The target is a bacterial DUF2383 domain-containing protein.

Target sequence: MNQEAVTILNDLVETLKDGEKGFSVAAEDTKDATLKTLFSTYSQERAACARELQSLVTSLGGAPEQGGSVAGAAHRGWINLKAAVTGRDDAAILSECERGEDYAKSDYKKALDKTLPQEIRMVVERQYSAILKSHDRVKALRDQRKAASN

Starting minibinder sequence: SEEEFEKYRERMLEAFEEAKDADEAYDALIAILREAKKYLSKPDAEELAVVILRLLEIFIAREKEARQ

Predicted complex (target, then binder):
């Protein structure tokens, strides 16, 4: 009973830790001070979301996941490579952030399609809503930067 | 296992050769890695992640030369 919820929550923690680290890398790579602040804020928000789910895992008697995935580490390497070869082009950096946010969006939707205790579902739904907002903001900024480059 | 590692590595090389651009290559390679992590040890998955990044470096270099 609690094991299924623990598994779902720990999968989301892993995704959130990947998001935290991914936005941190993007913040380091961008030359734009406004984007650097925004990415740092999103990184901190993902860390806070991860801590919230880790606390729920502990309260369910589970061992909370602590880190991100190997796939996320590969993506962060790709972000750095793309930034280096494009001269830290912000549209390219934002495109990779949006790709990461798309994955997080999909992961949360899959979790919400499963049976979760209502208290846990409400937390996950709130975090999903926040991810949708950050995704849309990142996408809009990417599109703005691509249009400005024309 | 070593057999499974080599199987996923071979799939990555095939996907690299078939991809039309770096974004397509990235998507295919990362999908293979996400599948592989279900069956491979963490160190083996990390080694595949290194392979992915090397292949993507090659792809970017090829794209730059082709566009010149």
């Amino acid at each position: 009973m609690n094991q299924e919820a623990v598994t779902i929550l720990n999968d989301l923690v892993e995704t959130l830790k990947d998001g935290e680290k991914g936005f941190s890398v993007a913040a380091e790579d961008t030359k734009d001070a406004t984007l650097k602040t925004l990415f740092s804020t999103y990184s901190q928000e993902r860390a806070a979301c991860a801590r919230e789910l880790q606390s729920l895992v502990t309260s369910l008697g589970g061992a909370p996941e602590q880190g991100g995935s190997v796939a996320g580490a590969a993506h962060r390497g790709w972000i750095n490579l793309k930034a280096a070869v494009t001269g830290r082009d912000d549209a390219a950096i934002l495109s990779e952030c949006e790709r990461g946010e798309d994955y997080a969006k999909s992961d949360y939707k899959k979790a919400l399609d499963k049976t979760l205790p209502q208290e846990i579902r409400m937390v996950v739904e709130r975090q999903y809503s926040a991810i949708l907002k950050s995704h849309d903001r990142v996408k809009a900024l990417r599109d703005q930067r691509k249009a400005a480059s024309n | 296992s070593e057999e499974e590692f080599e199987k996923y590595r071979e799939r990555m090389l095939e996907a690299f050769e078939e991809a039309k651009d770096a974004d397509e290559a990235y998507d295919a390679l990362i999908a293979i890695l996400r599948e592989a992590k279900k069956y491979l040890s963490k160190p083996d998955a990390e080694e595949l992640a290194v392979v992915i990044l090397r292949l993507l470096e090659i792809f970017i270099a090829r794209e730059k030369e082709a566009r010149q």

All structures described here, and all gains, losses and ties in binding, are computed rather than measured.

Relative to the starting design, the binder mutant Ala25→Leu is predicted to bind better. Neither side chain at this helix 2 position makes a lasting contact with the target, so the contacts do not explain the gain, although leucine may improve the binder's internal packing. This mutant becomes the incumbent, the design on which further mutations are made.

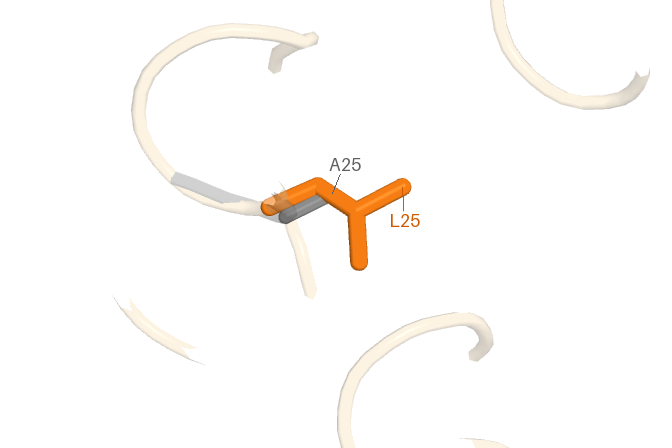
Ala25→Leu, with the old side chain in gray and the new in orange; target residues, blue in close-ups, are too distant to appear here. Throughout, dashed lines are the polar contacts of just the one model drawn; the text follows the consensus of the predictions, so the two can differ.

The Ile30→Met mutant is expected to bind far less tightly than the incumbent. Ile30, on helix 2, rests against target Ala71, and methionine keeps that contact while also reaching Ala74. The wider reach does not help, perhaps because a long, flexible chain fits these small residues less well than isoleucine does.

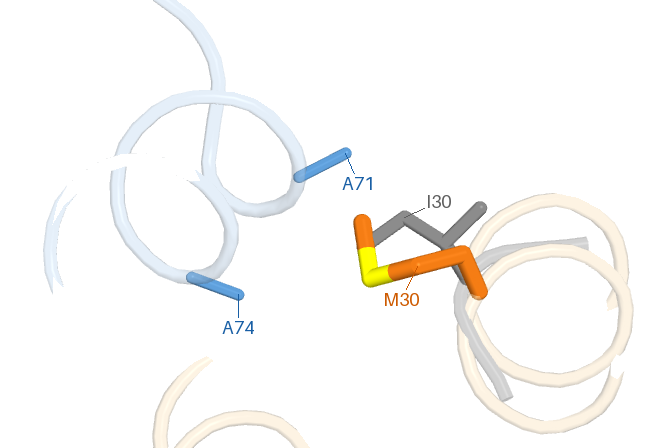
Ile30→Met beside target Ala71 and Ala74.

For Leu56→Arg, the predicted outcome is a large loss of affinity. Leu56, on helix 3, lies against target Trp78, whereas the mutant cannot be placed reliably on the target. A likely cause is the cost of burying a charge where a nonpolar side chain covered the indole ring.

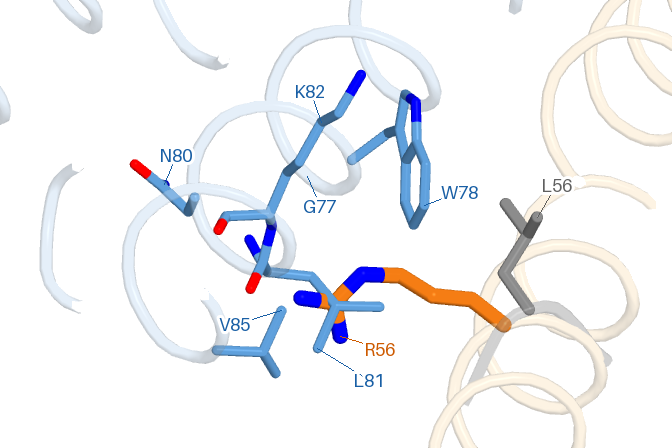
Leu56→Arg superimposed on the incumbent's pose, near target Gly77, Trp78, Leu81 and Val85.

With Tyr26→Glu and Leu33→Arg together, modelled binding drops sharply. In the incumbent, these helix 2 residues cover two target patches: Tyr26 meets His75, Trp78 and Arg99, and Leu33 meets Val70 and Ala71. The mutant has no well-defined bound arrangement. Both mutations put charge at packing sites, and either could be responsible.

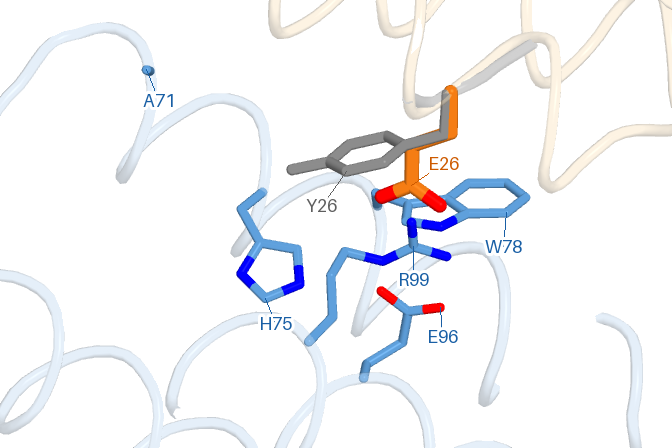
Tyr26→Glu superimposed on the incumbent's pose, near target His75, Trp78, Glu96 and Arg99.

For predicted binding, the combination of Lys37→Ile and Leu53→Trp is strongly detrimental. Lys37 forms a salt bridge with target Glu14, and Leu53 sits against target Gly77. Isoleucine cannot keep the charge pair, and tryptophan may be too bulky so near the target backbone, but the mutant's placement is too uncertain to confirm either cause.

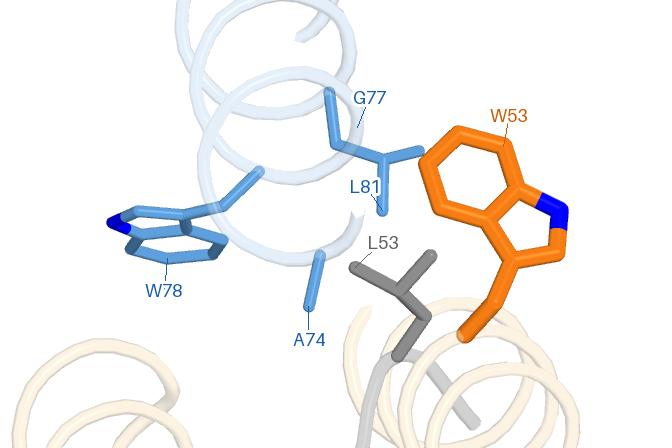
Leu53→Trp with target Ala74, Gly77, Trp78 and Leu81.

Against the incumbent, the double mutant Ile30→Val, Lys37→Phe is predicted to bind much worse. No dependable complex emerges. Valine shortens the side chain that meets target Ala71, and phenylalanine removes the charge that pairs with target Glu14. Loss of that salt bridge is shared with the preceding mutant, which suggests that it matters, though neither mutant isolates it.

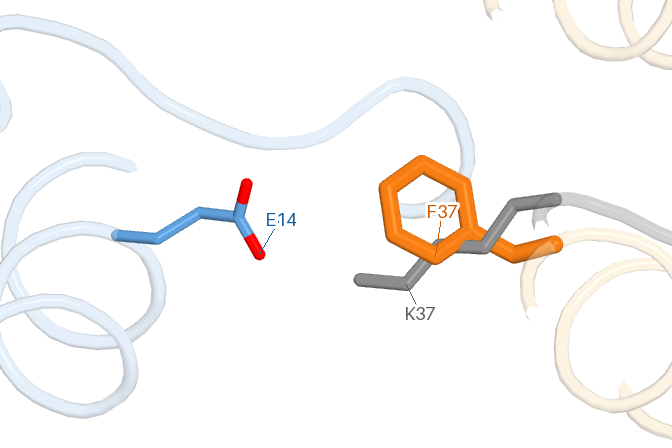
Lys37→Phe with target Glu14.

The Ala45→Ile mutant is computed to hold the target far less tightly than the incumbent does. Both residues touch target Val70 from helix 3, but in the mutant, binder Ile30 loses its contact with target Ala71. A rigid, β-branched side chain at position 45 may shift the binder enough to loosen packing on the neighbouring helix.

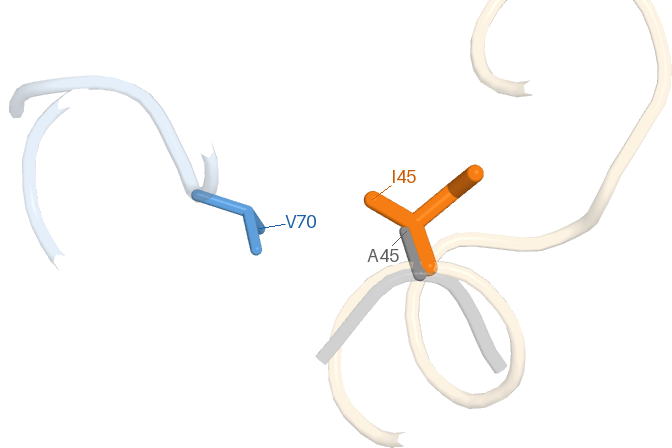
Ala45→Ile beside target Val70.

For Ala49→Met, the prediction is a steep fall in affinity. Ala49, on helix 3, only grazes target Val70 and Ala74, while methionine presses against both and adds Ala73. The helices may approach so closely here that a larger side chain acts as a wedge, despite its extra contacts.

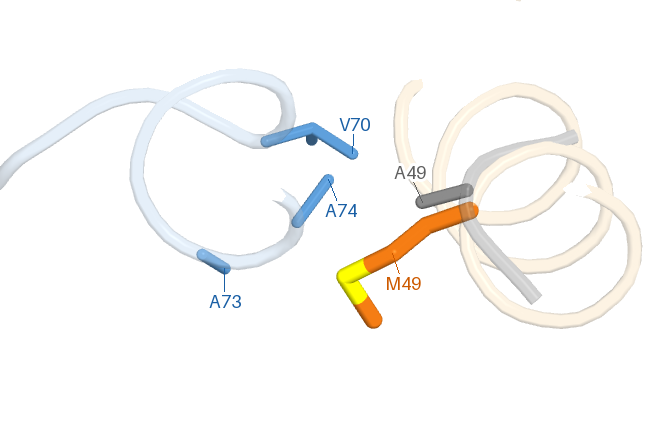
Ala49→Met with target Val70, Ala73 and Ala74.

When Ala22→Pro and Ile60→Leu are made together, predicted binding goes up. Proline keeps alanine's contact with target Trp78 and may stiffen the start of helix 2. On helix 3, Leu60 also stays on Trp78 and, in this model, exchanges target Leu81 for Val85, possibly a better fit to the nonpolar surface. The gain cannot be assigned to either mutation alone, and both join Leu25 in the new incumbent.

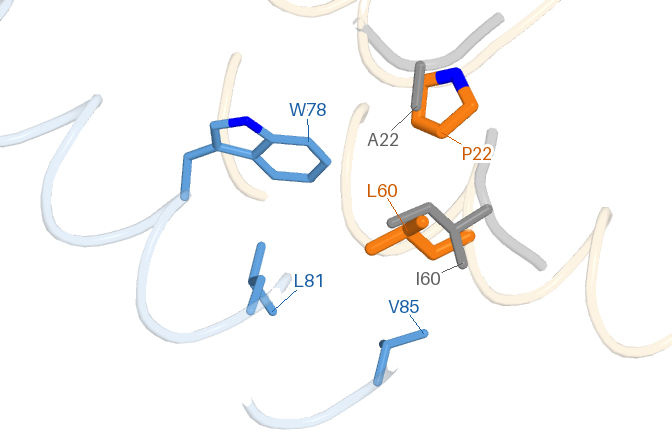
Ala22→Pro and Ile60→Leu with target Trp78, Leu81 and Val85.

For modelled binding to the target, Ala45→Gln is beneficial. Glutamine lies against target Val70 just as alanine does, so no new partner accounts for the gain. Unlike isoleucine, it is unbranched near the backbone and favors helices, and it may touch the valine while turning its amide toward water. Gln45 is carried forward in the incumbent.

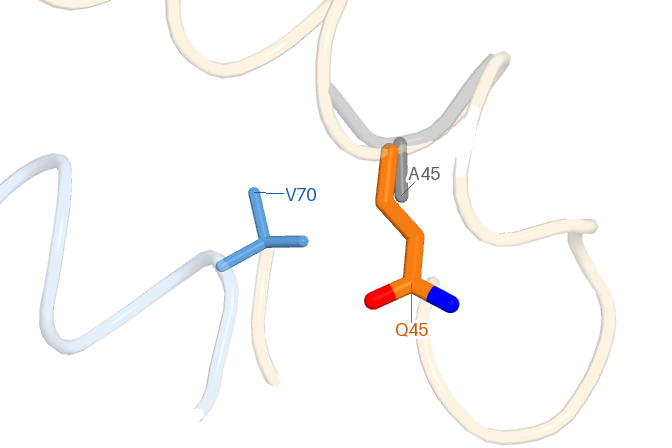
Ala45→Gln beside target Val70.

Compared with this incumbent, Gln45→Lys with Leu55→Asn is expected to bind far worse. Lysine preserves the contact with target Val70, and neither residue at binder position 55 steadily engages the target, yet binder Pro22 parts from target Trp78. Asparagine, a poor helix former, may unsettle helix 3, although the added charge at position 45 could also contribute.

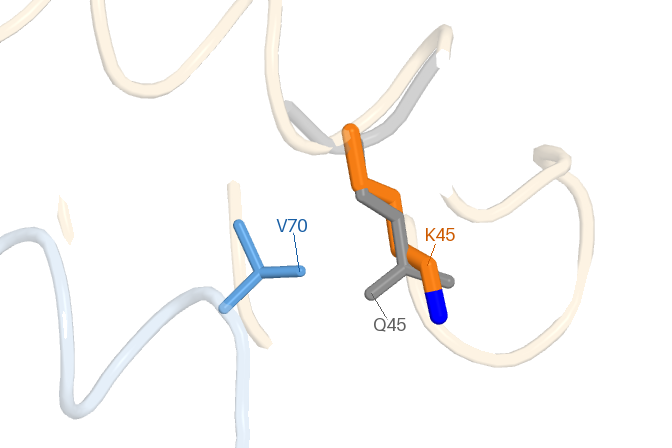
Gln45→Lys beside target Val70.

The mutant carrying Arg34→Val and Leu56→Val is predicted to bind much less tightly than the incumbent. Arg34, on helix 2, lies against target Tyr103, whereas Val34 merely brushes target Ala71. Val56 still meets target Trp78, but binder Pro22 and Leu60 both lose that ring, and Leu60 also leaves target Leu81. The two shorter side chains apparently seat the binder less well, with the share of each unresolved.

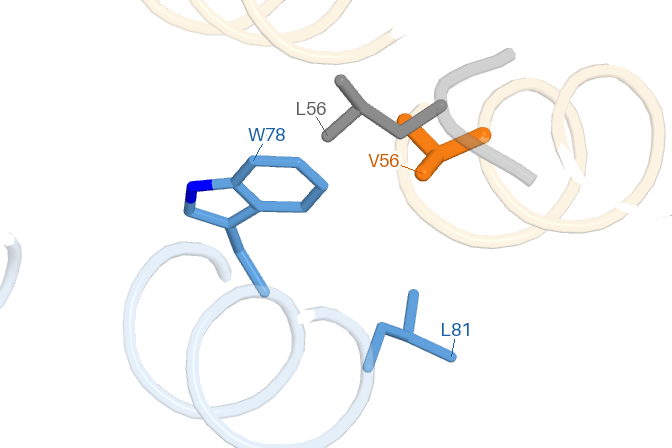
Leu56→Val with target Trp78 and Leu81.

For Gln45→Tyr with Glu46→Thr, the computed result is a large loss of affinity. Tyrosine remains on target Val70, but threonine scarcely reaches it where glutamate packed against it. Binder Leu33 and Lys42 also lose Val70, and a new contact between binder Arg34 and target Ala71 does not compensate. The pair seems to break up the group of side chains surrounding that valine.

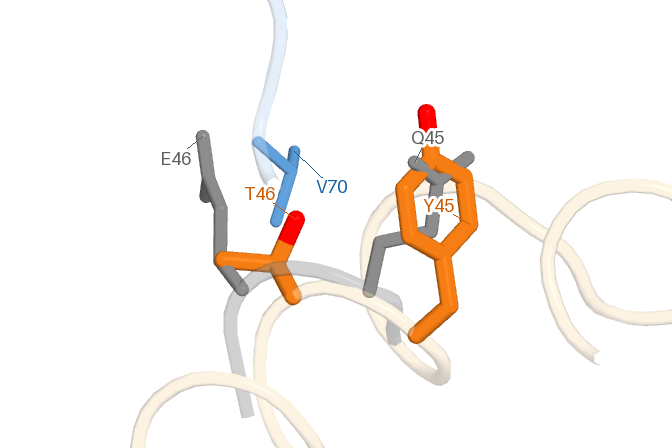
Gln45→Tyr and Glu46→Thr around target Val70.

With Pro22→Lys, predicted binding stays about where it is. Lysine keeps the contact with target Trp78, presumably through its methylene groups, while binder Leu60 loses target Leu81. Alanine, proline and lysine all reach the indole from position 22, which suggests a tolerant site. The incumbent retains proline.

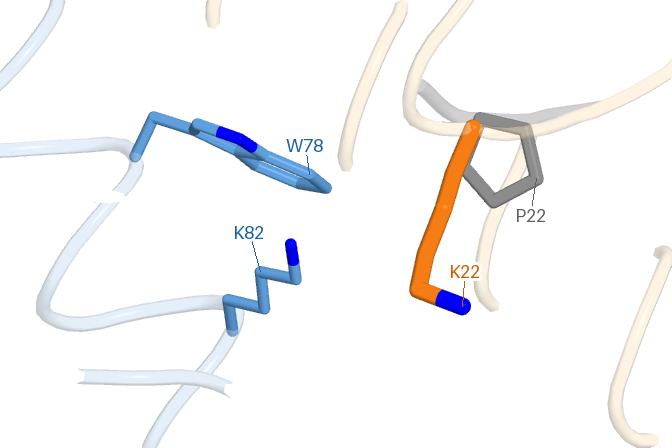
Pro22→Lys with target Trp78 and Lys82.

For computed binding, Tyr26→Glu together with Ile30→Lys is highly detrimental. The mutant settles into no trustworthy position. It lacks both the aromatic ring that meets target His75, Trp78 and Arg99 and the nonpolar side chain on target Ala71. Any attraction between Glu26 and target Arg99 appears insufficient to offset these changes, though the glutamate is again not tested alone.

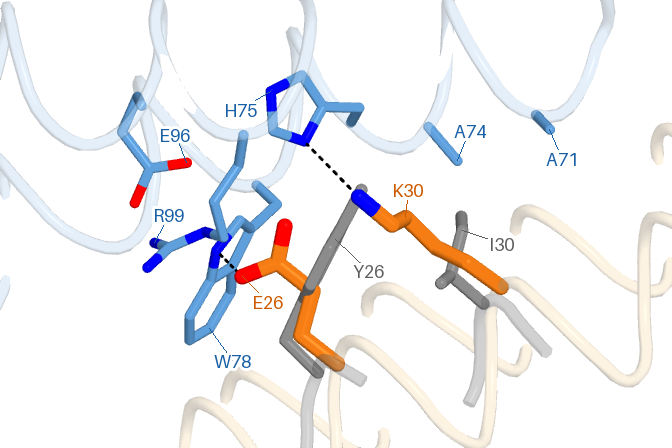
Tyr26→Glu and Ile30→Lys superimposed on the incumbent's pose, near target Ala71, His75, Trp78 and Arg99.

Versus the incumbent, Arg34→Lys is predicted to bind worse. Lysine contacts target Ala71 instead of Tyr103, while binder Ile30 loses Ala71 and binder Leu60 loses target Leu81. Because the charge is unchanged, the loss probably reflects shape: arginine's longer reach and flat guanidinium group suit an aromatic partner.

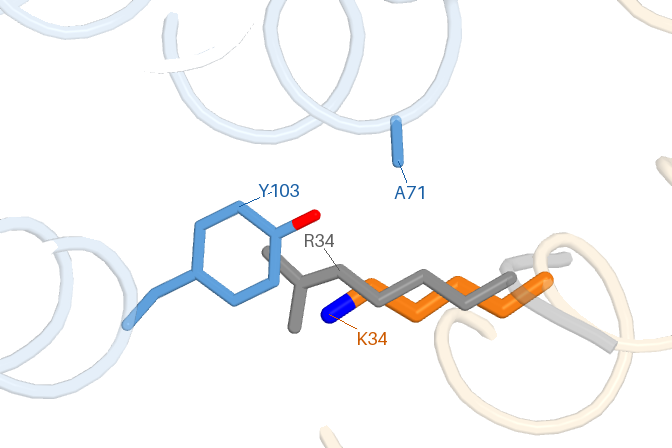
Arg34→Lys with target Ala71 and Tyr103.

The Leu33→Gly mutant is modelled as binding far more weakly than the incumbent. The side chain that covers target Val70 and Ala71 is gone, and no credible binding mode is found. Glycine also destabilizes helices, so the loss may combine missing nonpolar contact with a weakened helix 2.

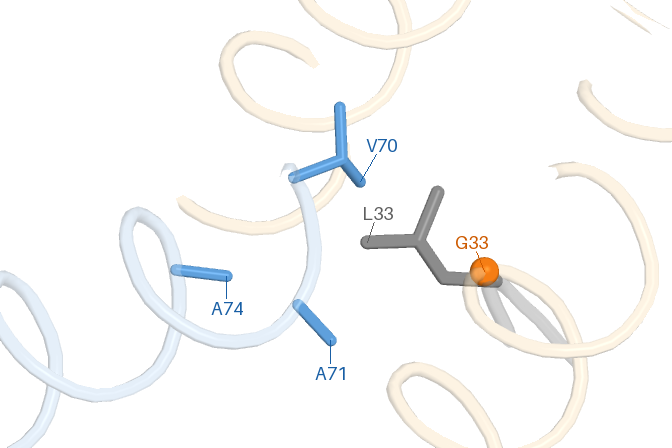
Leu33→Gly with target Val70, Ala71 and Ala74.

For Tyr26→Ser with Arg34→Met, the expected outcome is a large drop in affinity. Serine hydrogen-bonds to target Trp78 and Arg99 and still touches Trp78, but gives up tyrosine's packing against His75 and Arg99. Methionine stays on target Tyr103, while binder Ile30 moves from target Ala71 to His75 and Tyr103. The new hydrogen bonds may be a poor exchange for the aromatic ring, although Met34 could share the responsibility.

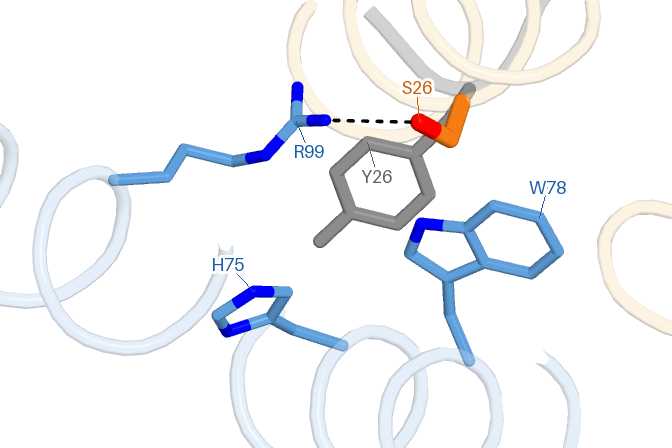
Tyr26→Ser with target His75, Trp78 and Arg99.

The best design overall carries Ala22→Pro, Ala25→Leu, Ala45→Gln and Ile60→Leu. It is predicted to bind far better than the starting design, and its interface is modelled with confidence.

Final sequence: SEEEFEKYRERMLEAFEEAKDPDELYDALIAILREAKKYLSKPDQEELAVVILRLLEIFLAREKEARQ

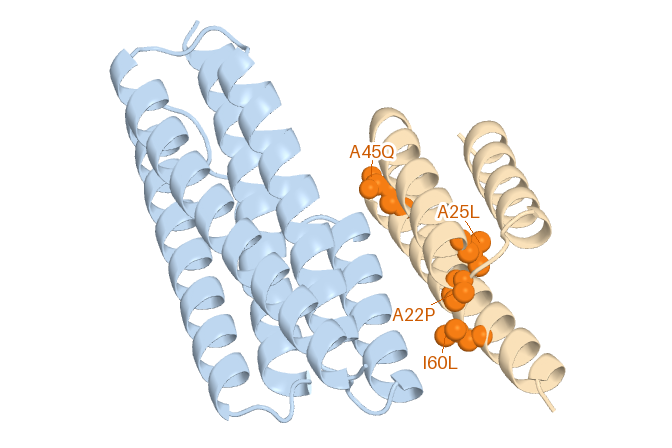
The whole final complex, with the target in pale blue, the binder in pale orange and the side chains that differ from the start as orange spheres.

The predictions favor a binder that encloses two nonpolar patches of the target with helices 2 and 3. Around target Trp78, they favor an aromatic residue at binder position 26 and leucines at 56 and 60, the latter extending to target Leu81 and Val85, with binder Leu53 alongside on target Gly77. Position 22 accepts proline or lysine. Around target Val70 and Ala71, they favor binder Ile30 and Leu33, a flexible glutamine at 45 flanked by Lys42 and Glu46, and a small residue at 49. Away from the interface, leucine is preferred to alanine at 25.

Charged side chains border these patches. Binder Arg34 is preferred to lysine against target Tyr103, and the best design keeps salt bridges from binder Lys37 to target Glu14, Asp23 to target Lys82 and Arg99, and Asp27 to Arg99, although none of these bridges is tested in isolation. The predictions disfavor charge at position 56 and, on the evidence of double mutants, at 26, 30 and 33. They also argue against shrinking the main packing residues, against isoleucine at 45, and against methionine at 30 or 49, where added contact comes with much weaker predicted binding.